The target is a TOBE domain-containing protein from Marinilabiliaceae, possibly just one domain of it.

Target sequence: MNKIPAKIINITTSGGIALVDLETGGCSLSALIVDAEELPVWLSPGADVLAVFKESELSIAVRLSGKISLRNRFPCKVTNINLGELLSVVELRFGSFTIHSAITTRSVKSLELEIGTEVTALIKANEISLIKQTESGKRKAENGKRKTESGKRKAESGKRKTESGKRKAEDGRKGGRVTR

Starting nanobody, numbered sequentially along its chain: QVQLVESGGGSVQAGGSLRLSCAASGYTSSINRVGWFRQAPGKEREGVAALSTDDGNTYYADSVKGRFTVSLDNAKNTVYLQMNSLKPEDTALYYCAAGKYSGTATIIEEFYDYWGQGTQVTVSA

All structures and effects on binding described here were predicted by computation, not measured.

## Variant 1: G103→F

The swap G103→F, in the binder's CDR3, was predicted to destabilize the complex severely. The glycine had only grazed target R73, and with phenylalanine no reliable binding pose emerged. Glycine has no side chain and permits unusual backbone angles, so the loop may have needed its small size or its flexibility. The starting nanobody remained the best design so far.

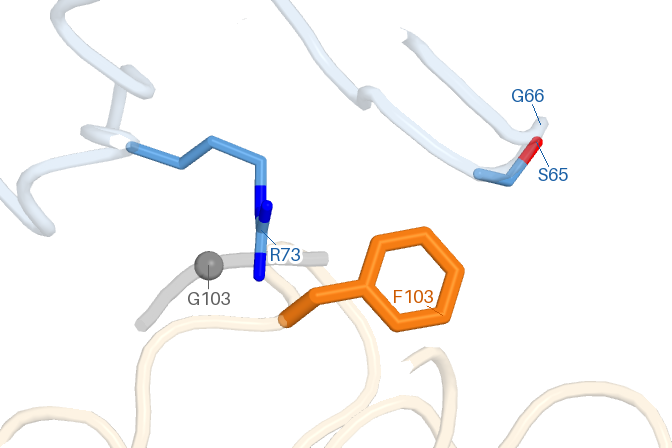
G103→F overlaid on the earlier pose near target S65, G66 and R73, with the old side chain gray, the new one orange and target residues blue. These views use one predicted model apiece and draw its polar contacts as dashes; only those that persist from model to model count as bonds in the text.

## Variant 2: D54→H

With D54→H in CDR2, predicted affinity was much lower. The aspartate had formed a salt bridge with target R73, whereas the variant could not be placed with confidence. Histidine is bulkier and mostly neutral, so it probably could not replace a carboxylate beside arginine.

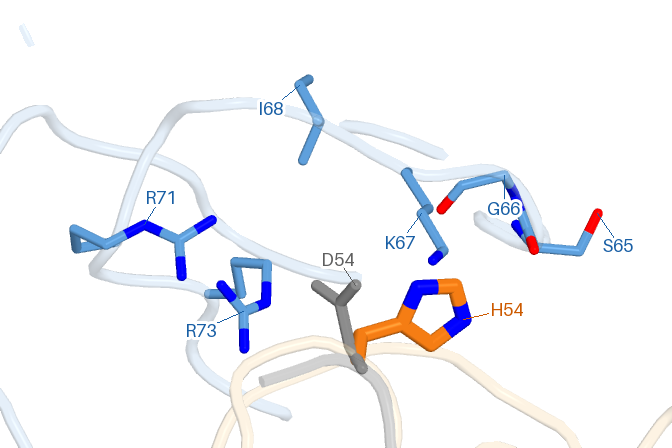
D54→H overlaid on the earlier pose near target R71 and R73.

## Variant 3: Y101→A

Y101→A, in CDR3, was expected to hurt binding badly. The tyrosine had rested against target R63 and E118, and the alanine variant had no dependable pose. A methyl group likely left bare the surface that the ring had covered.

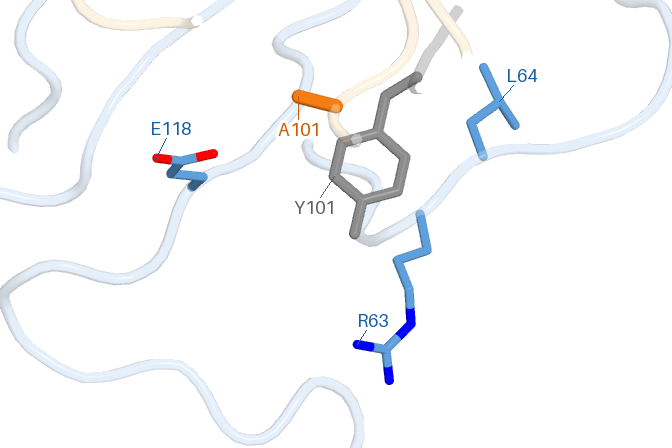
Y101→A with target R63, L64 and E118.

## Variant 4: Y101→R

At the same binder position, Y101→R also brought a steep fall in predicted affinity. Arginine might in principle pair with target E118, but it would also bring positive charge near target R63, and no convincing complex was found. Together with the alanine result, this suggested that the site favored a flat, uncharged ring.

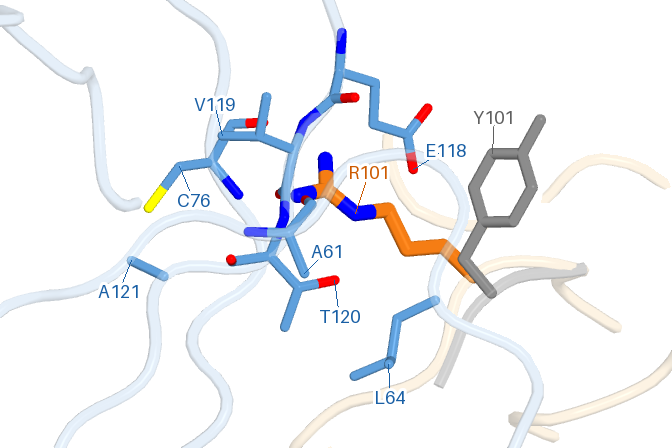
Y101→R overlaid on the earlier pose near target L64, E118 and T120.

## Variant 5: I108→N

The CDR3 swap I108→N left predicted affinity about the same. Isoleucine had only brushed target G25, C27 and G95, and asparagine made no consistent contact. Nearby, binder T104 and A105 lost their hydrogen bonds to target S28, and T104 stopped packing against target R73. The isoleucine had apparently contributed little, and the swap was not kept.

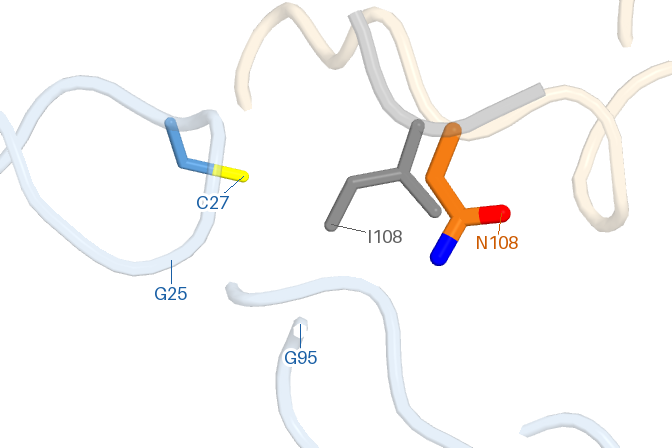
I108→N with target G25, C27 and G95.

## Variant 6: N57→F

N57→F, in CDR2, was expected neither to help nor to hurt appreciably. Asparagine had lain at the fringe of target S28, and phenylalanine made similarly faint contact with target S30. The ring seemed to fit without finding a surface to bury, so asparagine stayed.

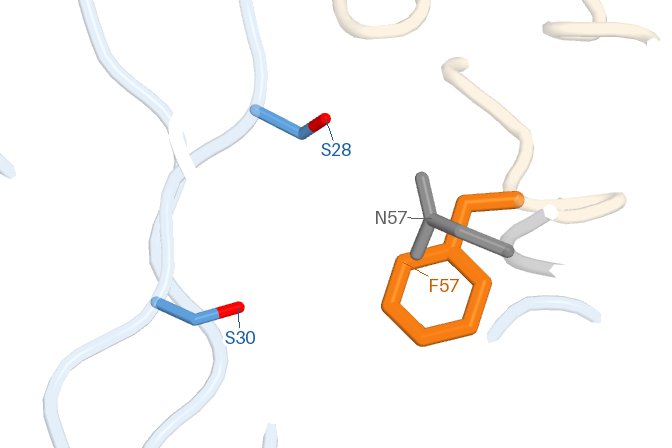
N57→F with target S28 and S30.

## Variant 7: Y59→W

Predicted affinity dropped sharply with the CDR2 swap Y59→W. Tyrosine had packed against target E23, G26 and C27, but tryptophan gave no trustworthy pose. Aromatic character alone was not enough, perhaps because the wider indole fitted poorly or lacked tyrosine's hydroxyl.

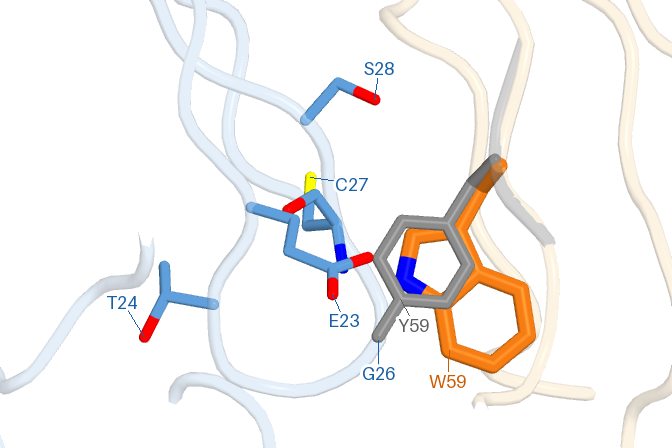
Y59→W with target E23, G26 and C27.

## Variant 8: D54→W

D54→W, back in CDR2, was predicted to destabilize the complex greatly. The salt bridge to target R73 was no longer possible, and the binder's placement became uncertain. Rings can stack against arginine, but the histidine and tryptophan results both pointed to a preference for a small acidic side chain.

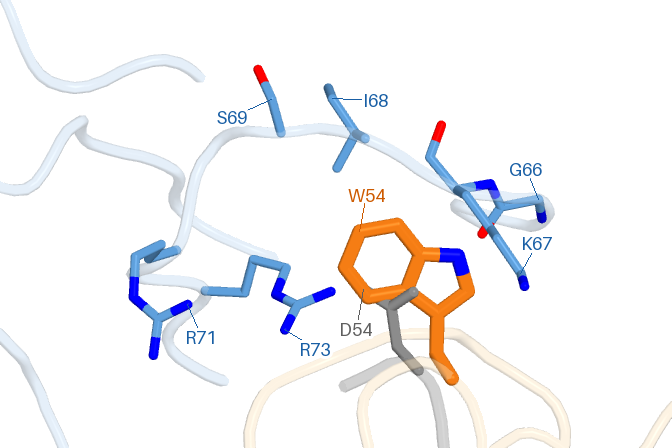
D54→W with target I68, R71 and R73.

## Variant 9: N32→R

In CDR1, N32→R was expected to hurt considerably. Asparagine had made only glancing contact with target S65, yet the arginine variant yielded no credible pose. That faint contact did not explain so large an effect, although a long cation may have been unwelcome near a target loop carrying K67.

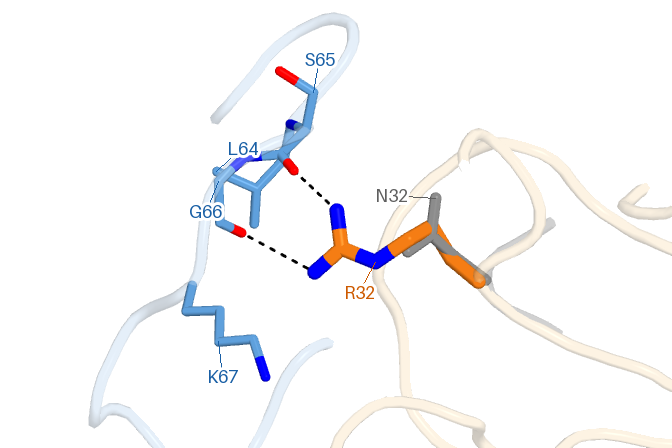
N32→R with target S65, G66 and K67.

## Variant 10: F111→Y

Predicted affinity was far lower after F111→Y in CDR3. Phenylalanine had nestled against target P75, C76, K77 and E118, while the tyrosine variant could not be positioned reliably. The only addition was a hydroxyl, which may have lacked room or been buried without a hydrogen-bonding partner.

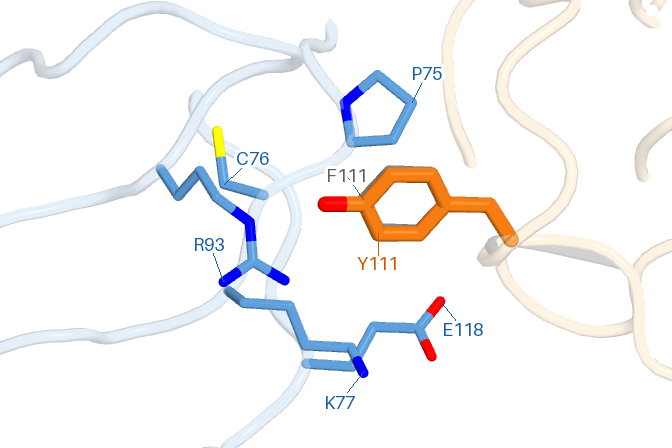
F111→Y overlaid on the earlier pose near target P75, C76, K77 and E118.

## Variant 11: I108→F

I108→F, in CDR3, was predicted to stabilize the complex. Where isoleucine had scarcely reached the target, phenylalanine packed against target G26 and G95. Glycines leave their backbone exposed, offering a flat surface on which a ring can lie. Binder T104 and A105 lost the same contacts as in the asparagine variant, so the new packing was the likely source of the gain. This became the best design so far, and F108 was carried forward.

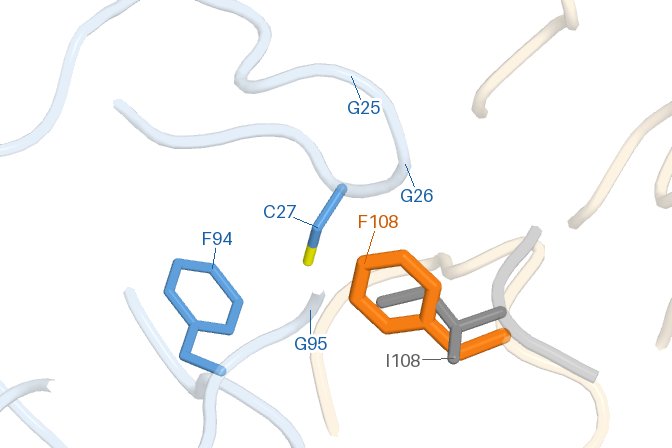
I108→F with target G26, F94 and G95.

## Variant 12: D55→K

On the design carrying F108, the CDR2 swap D55→K was expected to hurt a great deal. Aspartate had formed salt bridges with target R71 and R73, and lysine left no well-defined pose. Reversing the charge presumably turned attraction into repulsion.

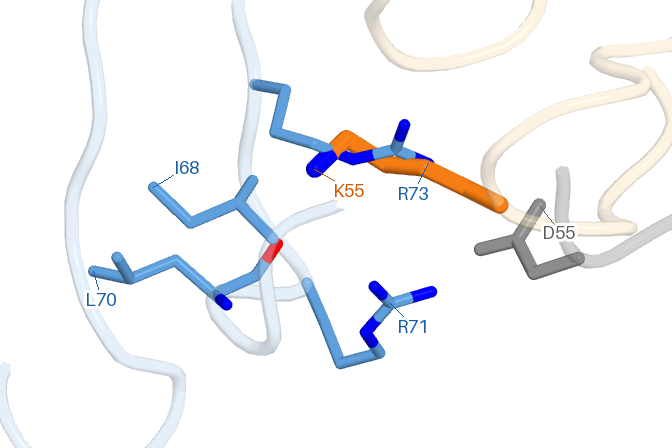
D55→K overlaid on the earlier pose near target R71 and R73.

## Variant 13: T104→S

With T104→S in CDR3, predicted affinity was higher. Serine kept the hydrogen bonds to the backbone of target R73 but gave up threonine's packing against target C27 and S28. The binder shifted: its A105 regained a backbone hydrogen bond with target S28, and its T106 and F108 gained packing against target C27 and G25, respectively. Binder S102 lost its hydrogen bond to target T120.

Removing a methyl group while keeping the hydroxyl may have let the loop settle more closely. S104 joined F108 in the best design so far.

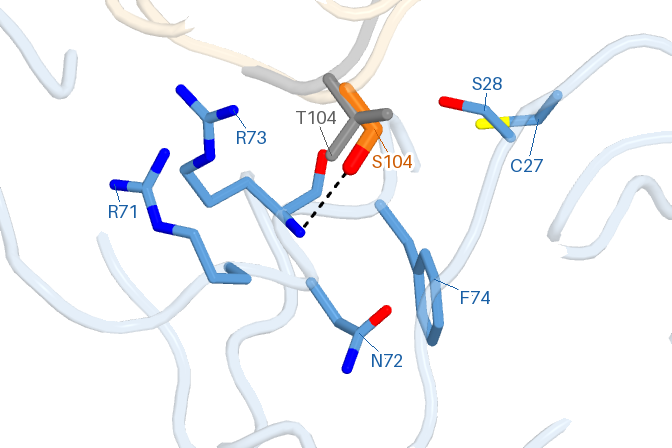
T104→S with target C27, S28 and R73.

## Variant 14: G103→F

Tried in the design carrying S104 and F108, G103→F again gave much lower predicted affinity. The glycine still lay in light contact with target R73, and phenylalanine again left the pose unresolved. The repeat suggested that a residue can matter through the shape it allows, even when it hardly meets the target.

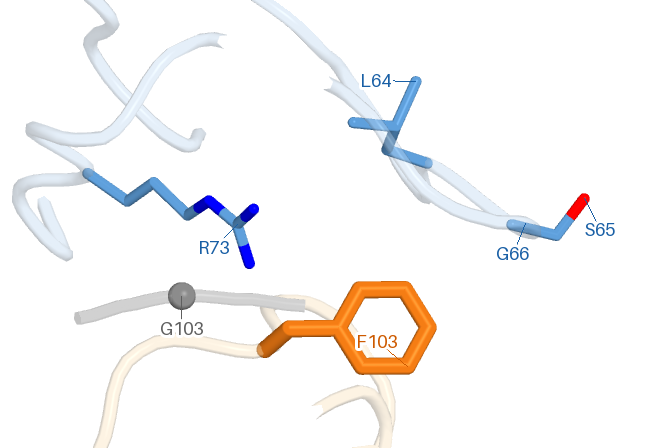
G103→F with target L64, G66 and R73.

## Variant 15: Y59→F

Y59→F, in CDR2, was predicted to destabilize the complex. Phenylalanine preserved the packing against target E23, G26 and C27, but could not make the hydrogen bond that tyrosine by then donated to the backbone of target G26. The pose moved, with binder D55 losing packing against target R71 and binder S102 regaining its bond to target T120. Given the tryptophan result too, the site appeared to favor both tyrosine's ring size and its hydroxyl, so Y59 stayed.

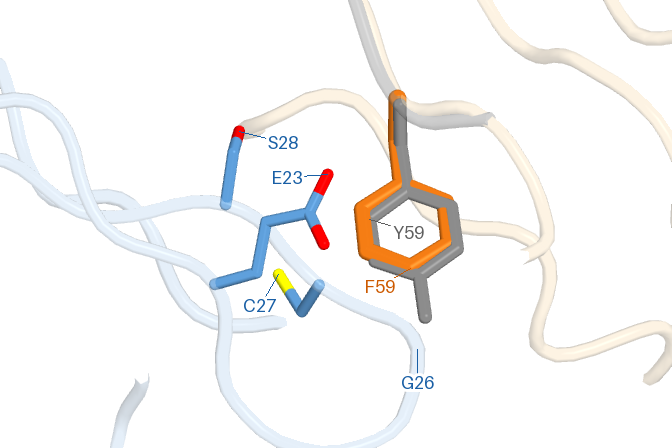
Y59→F with target E23, G26 and C27.

## Variant 16: S104→R

The CDR3 swap S104→R lowered predicted affinity drastically. Arginine kept the backbone-to-backbone bond with target R73, packed against target C27 and R73, and hydrogen-bonded to target S28 and the backbone of target R71. However, it lost serine's side-chain bond to R73 and placed positive charge beside R71.

As the binder shifted, its A105 and T106 lost their contacts with target S28 and C27, and its D113 approached the like-charged target E118. Repulsion and loop displacement probably outweighed the new contacts, consistent with a site suited to a small hydroxyl-bearing residue.

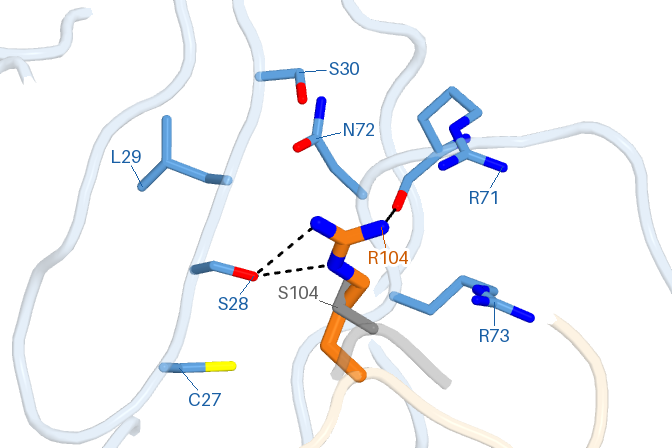
S104→R with target S28, R71 and R73.

## Variant 17: F108→V

F108→V, in CDR3, was expected to hurt substantially. In the best design so far, the ring lay against target G25, G26, C27, P75, F94 and G95, whereas valine only skimmed G25. The pose changed, and despite some gains elsewhere, binder Y59, A105 and T106 lost contacts along target G26 to S28. Like isoleucine and asparagine, valine seemed unable to cover this patch as phenylalanine did.

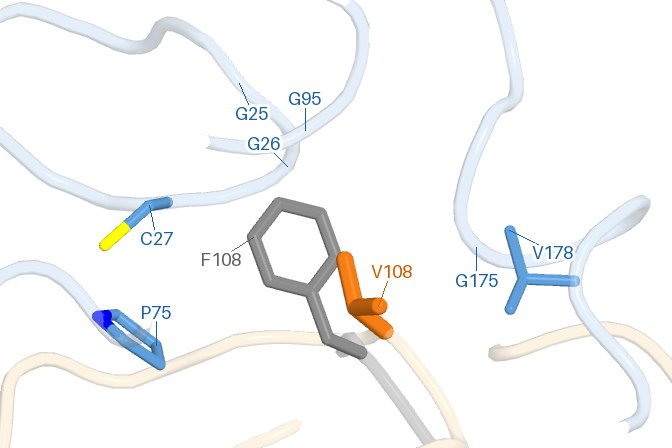
F108→V with target G25, G26, C27, P75 and G95.

## Variant 18: T106→S

T106→S, in CDR3, was expected to help. Threonine had hydrogen-bonded to the backbone of target G26 and packed against target C27 and P75, while serine retained only the packing on C27. These contacts did not explain the gain, though a smaller, unbranched side chain may have eased the loop's fit. The swap was kept.

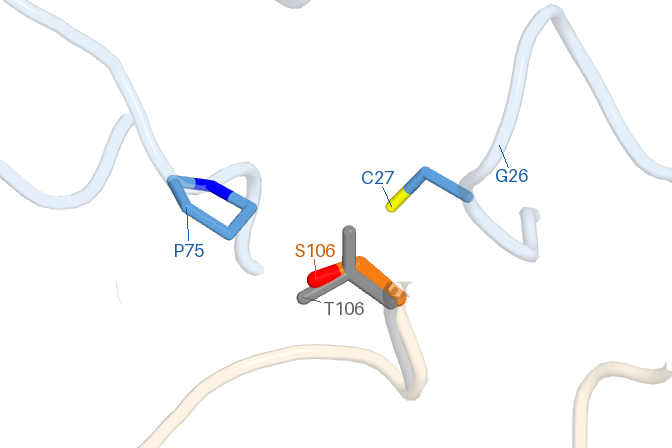
T106→S with target G26, C27 and P75.

## What the target favors

The best design overall combined T104→S, T106→S and I108→F, and its predicted affinity was far higher than that of the starting nanobody, with a confidently modelled interface.

Final sequence: QVQLVESGGGSVQAGGSLRLSCAASGYTSSINRVGWFRQAPGKEREGVAALSTDDGNTYYADSVKGRFTVSLDNAKNTVYLQMNSLKPEDTALYYCAAGKYSGSASIFEEFYDYWGQGTQVTVSA

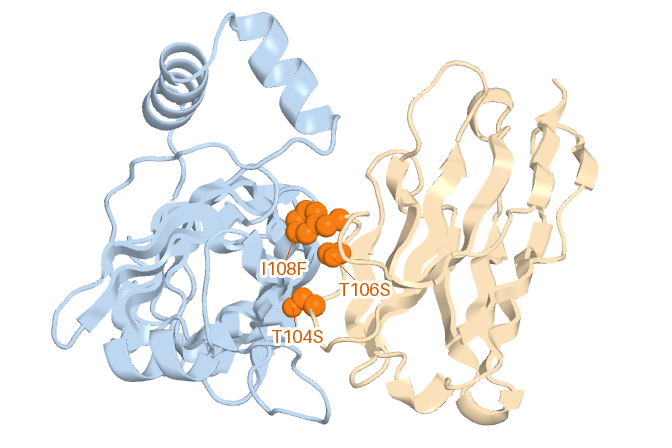
The whole final complex, with the target pale blue, the binder pale orange and the side chains that differ from the start as orange spheres.

The predictions favored acidic side chains at binder positions 54 and 55, facing target R73 and, for D55, R71 as well. Binder E110 also paired with target K77 and R93, and binder K65 with target E23, although neither was varied.

Aromatic residues supplied much of the packing, and each site appeared selective. The favored choices were tyrosine at binder 59 against target E23, G26 and C27, tyrosine at 101 against target R63, phenylalanine at 108 over the patch around target G26 and G95, and phenylalanine at 111 against target P75, C76 and E118.

In the middle of CDR3, the predictions favored small residues: glycine at 103 and serine at 104 and 106. These probably helped the backbone of binder S102, S104, A105 and I107 pair with that of target L64, R73, S28 and G26, respectively.

The changes to avoid, according to the predictions, were bulk at binder 103, positive charge at 32, 55, 101 or 104, loss of the acid at 54, and shrinking 101 or 108. Even exchanging one aromatic residue for another was disfavored at 59 and 111.